# A nanobody against a bacterial BppU N-terminal domain-containing protein

Target sequence: MTRDIIDVQYPTLDHTESIANIGITKTTVTQANGITIADAFSNKNNSLFIVIENTATSSLLTVKAGDAYPNSMLGDIVIELPAGVSAIQLQDLSRFEKADGSIDLDFAEGFKGNIYAIAKWAGVREAA

Starting nanobody: QVQLQESGGGLVQAGGSLRLSCAASGYLSSFLAIGWYRQAPGKEREFVAAIMVDGSTLYADSVKGRFTISRDNAKNTVYLQMNSLKPEDTAVYYCAALSLRDLTKTYWGQGTQVTVSS

Backbone model:
Amino acid sequence: MTRDIIDVQYPTLDHTESIANIGITKTTVTQANGITIADAFSNKNNSLFIVIENTATSSLLTVKAGDAYPNSMLGDIVIELPAGVSAIQLQDLSRFEKADGSIDLDFAEGFKGNIYAIAKWAGVREAA
Amino acid sequence: QVQLQESGGGLVQAGGSLRLSCAASGYLSSFLAIGWYRQAPGKEREFVAAIMVDGSTLYADSVKGRFTISRDNAKNTVYLQMNSLKPEDTAVYYCAALSLRDLTKTYWGQGTQVTVSS
Repeated sequence: MTRDIIDVQYPTLDHTESIANIGITKTTVTQANGITIADAFSNKNNSLFIVIENTATSSLLTVKAGDAYPNSMLGDIVIELPAGVSAIQLQDLSRFEKADGSIDLDFAEGFKGNIYAIAKWAGVREAA
Repeated sequence: QVQLQESGGGLVQAGGSLRLSCAASGYLSSFLAIGWYRQAPGKEREFVAAIMVDGSTLYADSVKGRFTISRDNAKNTVYLQMNSLKPEDTAVYYCAALSLRDLTKTYWGQGTQVTVSS
């Protein structure tokens, strides 16, 4: 079984109604395949978010331990996915990093929903 | 601090319609998602609908085709149009928002009661 691959997207967000120009491509999760986020660590910023749209009942996401010694020895992490929208920022990226810069995700049986990975562009401004 | 104020709840006959409003204290474009959850007595809170920052919409299967989420960015308000209401739609409806600035935190309104009589 090969995981479905998604890319990190870098939408340009402002605090006005900038929607269609920065488009976000969603991927429907095929639960049995799982997801690989390609090139998850390429910019070495801590703004990567995994966004999950869950239309089923509450479920679980597993973020797989990577292969980067020593932090990969901490193992997988299991995260609850309530129904609705969840955004997840991983606290220890080196724990999950694979040699090719990707991370792997598994979904519990019965999950239905969409996923996308986003990172904020450099120079985040927020006043409110 | 994000503040969310729901309104528009009430009592309605089965088959009727109702529109809920959620006024946000800040710009809607500052949220990755804003939408509605509901909770019936003795049940867990369940997702109803959301409108995403890109304008796309997401619906629970139980409400697809009957409920429509929309927004008015000038008024910083999100709407839930509820048509063909059923007694099982009876619940407290909560507005919820996920801020782009703090994606790990969900902000909740106080709730508005919707009661659908048969």

The nanobody sits on a sheet of the target, a bacterial BppU N-terminal domain-containing protein. Its L32 meets target V51, A33 and M52 cover V85, and framework F47 rests on A83 and G84. From CDR2, S56 hydrogen-bonds to target K26 and L58 lies across E53 and T55. CDR3 places L100 on target L13, L103 on F49 and R101 against E126.

All structures here, and all verdicts on whether binding rises, falls or holds, come from computation rather than measurement. Numbering is sequential along each chain, not by an antibody scheme. Substitutions are in the nanobody, and each variant is compared with the parent sequence, the best design so far.

## CDR2 and the neighbouring loops

V53→M leaves predicted binding unchanged. Valine only grazes target I19 and I24, whereas methionine packs against both and I22. The extra hydrophobic contact brings no net gain, and the parent stays.

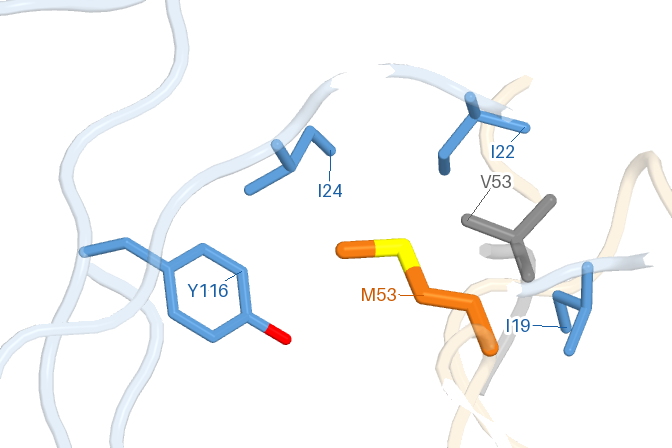
V53→M beside target I19, I22 and I24, with the old side chain gray, the new one orange and target residues blue. In every panel, a dashed line is a polar contact in that particular model; the text goes by what most predictions agree on, which may be fewer bonds.

Together, M52→Y, L98→F and R101→D are predicted to destabilize the complex severely. No reliable pose emerges. Rings may crowd target V85, which M52 and L98 both approach, and aspartate could repel E126, but these effects cannot be separated.

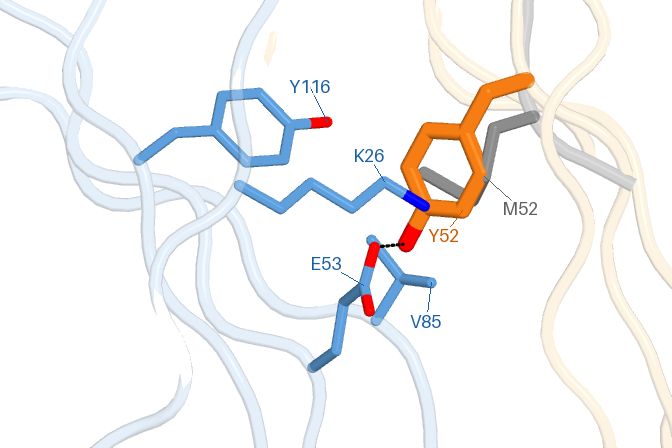
M52→Y with target K26, E53, V85 and Y116.

With S30→N and L103→W, predicted binding is unchanged. Position 30 still just brushes target H15. Tryptophan touches F49 more loosely than leucine did, while nanobody L100 picks up F49 and T104 meets A87, perhaps compensating.

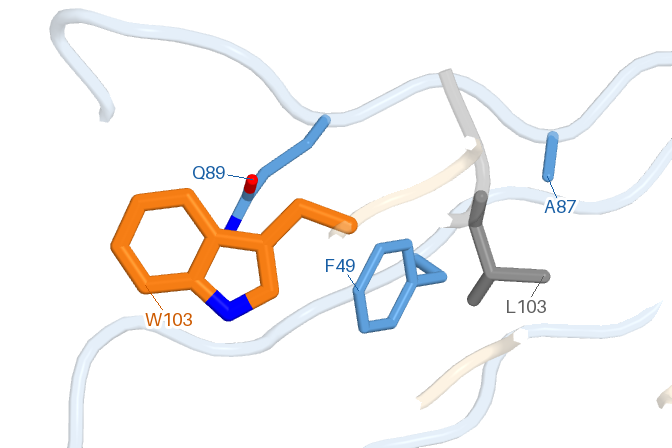
L103→W near target F49, A87 and Q89.

S56→P with L58→Y sharply reduces predicted binding and leaves the pose uncertain. Proline cannot reproduce the serine's hydrogen bond to target K26 and restricts the backbone, while tyrosine may fit poorly over E53 and T55. Either could be responsible.

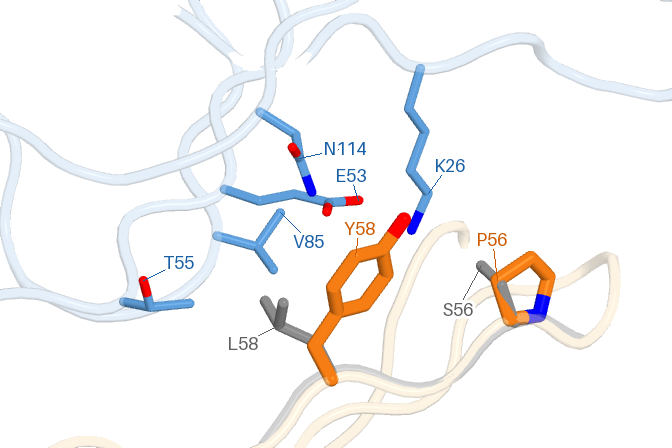
S56→P and L58→Y laid onto the parent's pose, with target K26, E53 and T55.

## The target's C-terminal tail

R101→S alone leaves predicted binding where it was. The salt bridge, hydrogen bond and packing with target E126 disappear, and a backbone hydrogen bond to K120 appears. The arginine therefore seems dispensable, as exposed charge pairs often are. The parent is still the starting sequence.

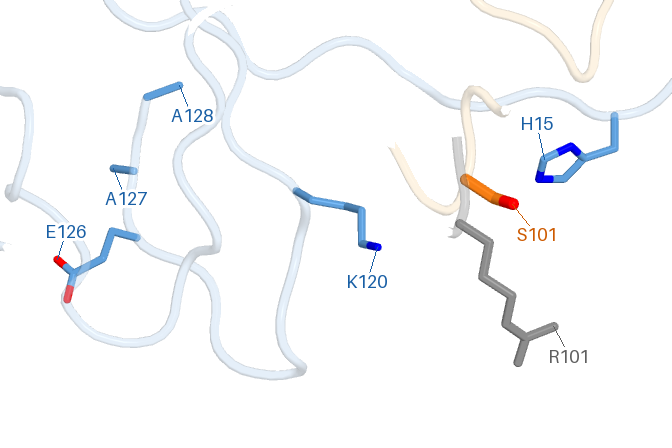
R101→S with target H15, K120 and E126.

## CDR2 across the sheet

The combination of Y27→S, G55→V and L58→F is predicted to destabilize the complex. Position 27 trades a faint contact with target H15 for one with E17, and position 55 has no steady partner either way. Phenylalanine keeps E53 and T55 and adds G84 and V85, so the contacts do not explain the loss. Replacing glycine might strain the loop.

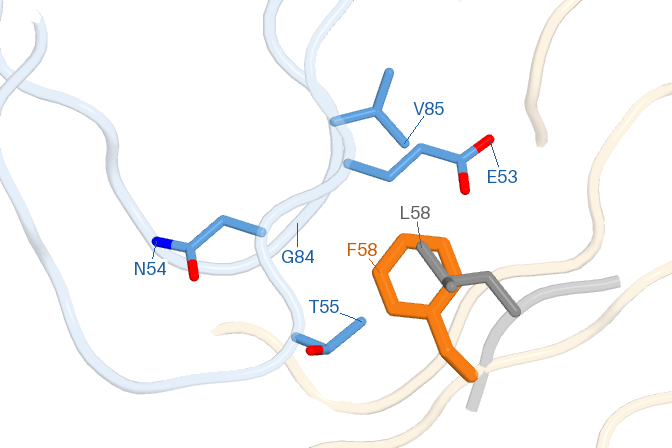
L58→F over target E53, T55, G84 and V85.

Predicted binding is unchanged by V53→S. Serine skims target I19, A20 and I22, and nanobody L98 gains packing on A87. With methionine also neutral, position 53 appears tolerant in both size and polarity.

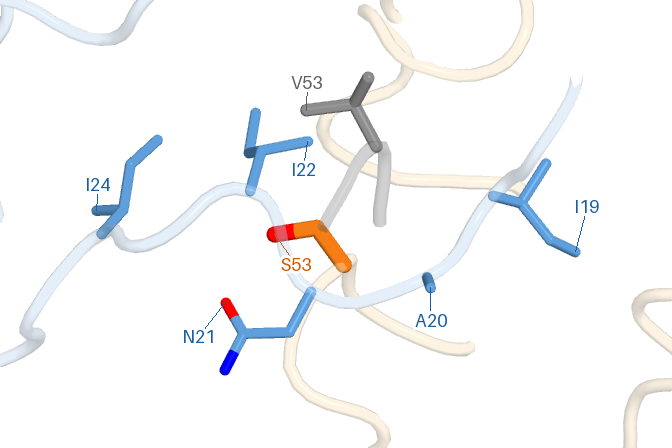
V53→S near target I19, A20 and I22.

M52→Q reduces predicted binding. The side chain gives up target V85 to hydrogen-bond with K26 and E53 and pack on E53. Those neutral hydrogen bonds presumably do not repay the lost hydrophobic contact and the cost of shedding water.

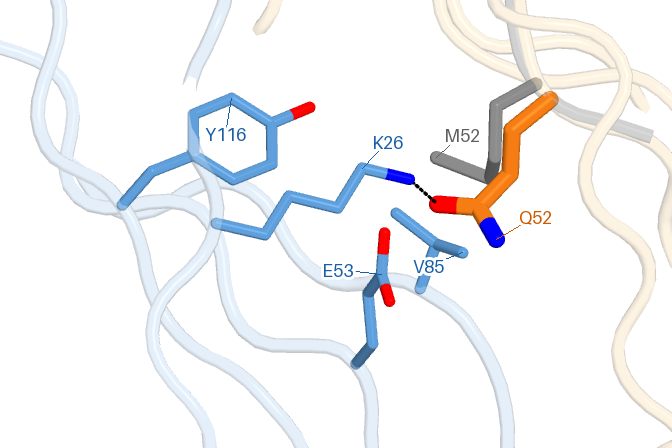
M52→Q among target K26, E53 and V85.

## The hydrophobic patches and CDR1

Pairing L100→G with L103→V is predicted to destabilize the complex. Glycine loses target L13, valine only grazes F49 and Q89, and the pose shifts. Trimming both leucines probably removes too much of CDR3's nonpolar surface.

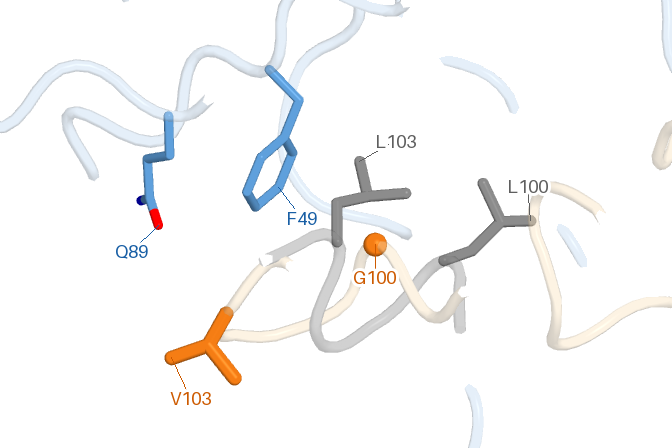
L100→G and L103→V with target F49 and Q89, the old binder laid onto the new pose.

For S29→Y, predicted binding holds steady. Serine scarcely reaches target E17, whereas the ring packs on I19. As at position 53, more side-chain contact with I19 is not enough.

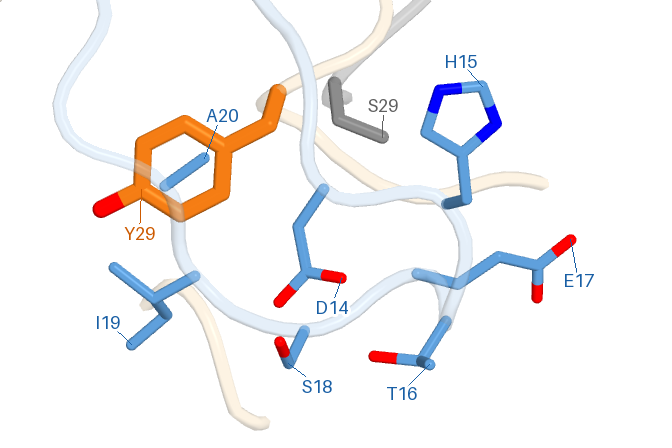
S29→Y beside target E17, S18 and I19.

A33→V with L103→F greatly reduces predicted binding, and no pose is dependable. The parent's alanine lies against target V85 and its leucine against F49. Since the variant carrying tryptophan at 103 was tolerated, crowding at 33 is the likelier cause, though it is not tested alone.

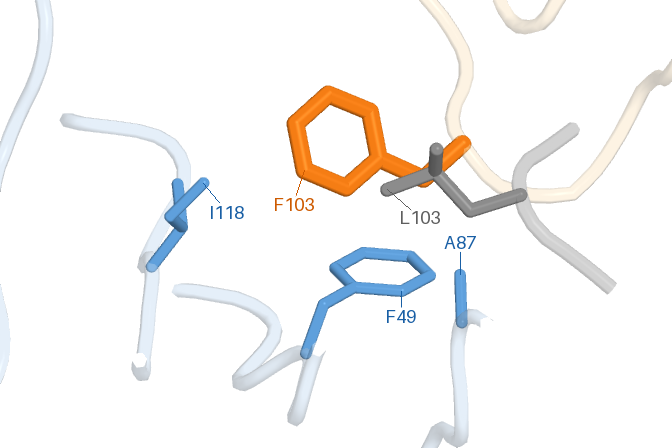
L103→F with target F49, A87 and I118.

Y27→W, S56→F and L98→V are jointly predicted to destabilize the complex badly, again without a trustworthy pose. The original residues at 27 and 98 touch the target only lightly, which directs suspicion to the lost hydrogen bond from S56 to target K26. None of these variants has displaced the starting sequence.

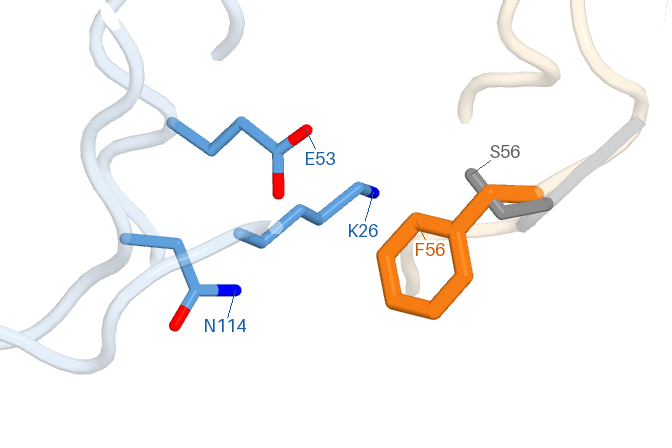
S56→F laid onto the parent's pose, with target K26, E53 and N114.

## The K26–E53 pair

With M52→R, predicted binding is improved. Arginine leaves target V85, packs along K26 and E53, and forms a salt bridge with E53 despite the nearby positive charge of K26. Nanobody Y37 gains a hydrogen bond to the V85 backbone, and L98 packs on S86. Glutamine reached the same pair and fared worse, so charge or greater reach probably makes the difference. This variant becomes the parent sequence.

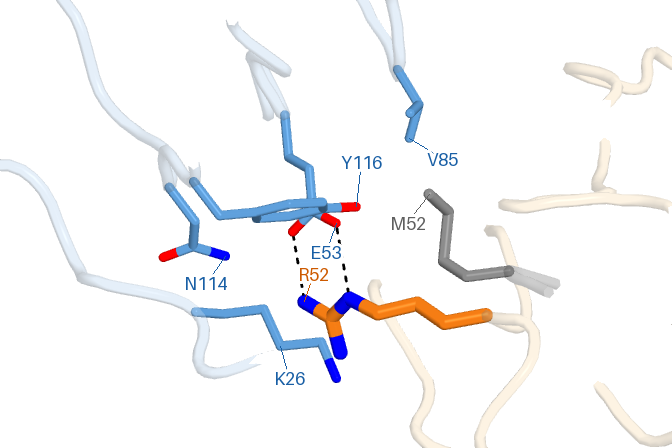
M52→R with target K26, E53 and V85.

## The target's N-terminal stretch and its surroundings

Adding L100→V and R101→P is predicted to stabilize the complex. Valine keeps the packing on target L13 that glycine lost. In this parent, R101 only brushes H15 and E126, and proline likewise makes light contacts, with F49, K120 and E126. The contacts offer little explanation, though proline may stiffen CDR3 in a useful shape. Both substitutions are carried forward.

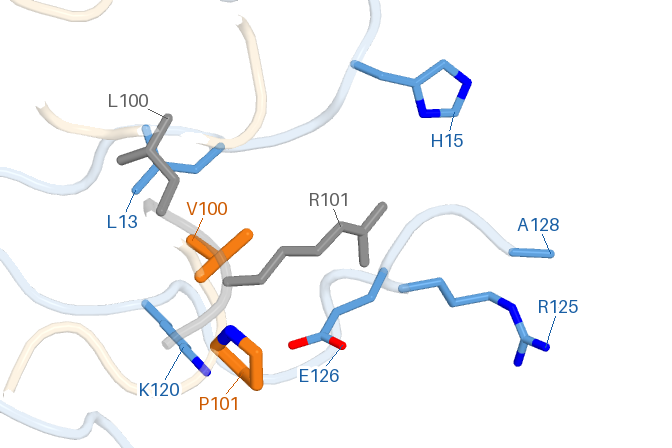
L100→V and R101→P with target L13, H15, K120 and E126.

S29→K, S30→K and I34→V together improve predicted binding. In the current parent, S29 packs on target H15 and hydrogen-bonds to the backbone of D14 and H15. K29 instead pairs backbone to backbone with I19. K30 hydrogen-bonds to the backbone of T16 and E17, where serine merely grazed D14, and position 34 still has no steady target contact.

Nanobody Y27 loses H15, but L32 and V100 gain I19, and P101 makes a backbone hydrogen bond to W121. A closer fit of CDR1 along this stretch may be the benefit, although no single substitution can be credited. All three are kept.

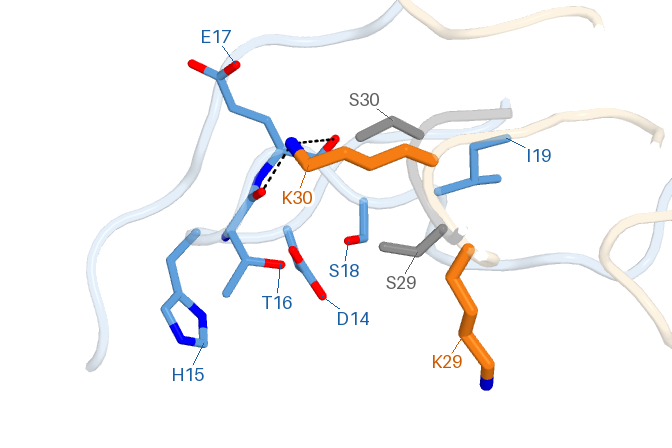
S29→K and S30→K along target D14 to I19.

## What the target asks of a binder

The best design carries S29→K, S30→K, I34→V, M52→R, L100→V and R101→P, and its predicted binding is far better than the starting nanobody's.

Final sequence: QVQLQESGGGLVQAGGSLRLSCAASGYLKKFLAVGWYRQAPGKEREFVAAIRVDGSTLYADSVKGRFTISRDNAKNTVYLQMNSLKPEDTAVYYCAALSVPDLTKTYWGQGTQVTVSS

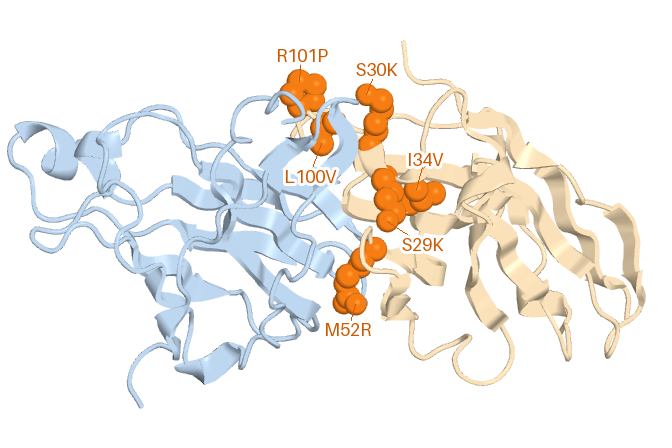
The final complex, target pale blue and nanobody pale orange, with substituted side chains as orange spheres.

The predictions favor a long, positive side chain at nanobody position 52, paired with target E53. In the final model, nanobody D54 and D61 add salt bridges to target K26 and K112, and K29 and K30 engage the backbone from T16 to I19.

The nonpolar surface is best served by aliphatic residues: L32 on target I19, V51 and Y116, L98 on V85 and S86, V100 on L13, I19 and W121, and L103 on F49, I118 and W121. Framework Y37 and F47 cover the target around G84. Proline suits position 101 alongside V100, and a salt bridge to target E126 appears unnecessary.

The predictions argue against glutamine at 52 and against shrinking 100 to glycine while also trimming 103. Keeping A33, G55, S56 and L58 looks prudent, although their replacements were only tested in combinations. Extra bulk at 29 or 53 brings no predicted gain by itself.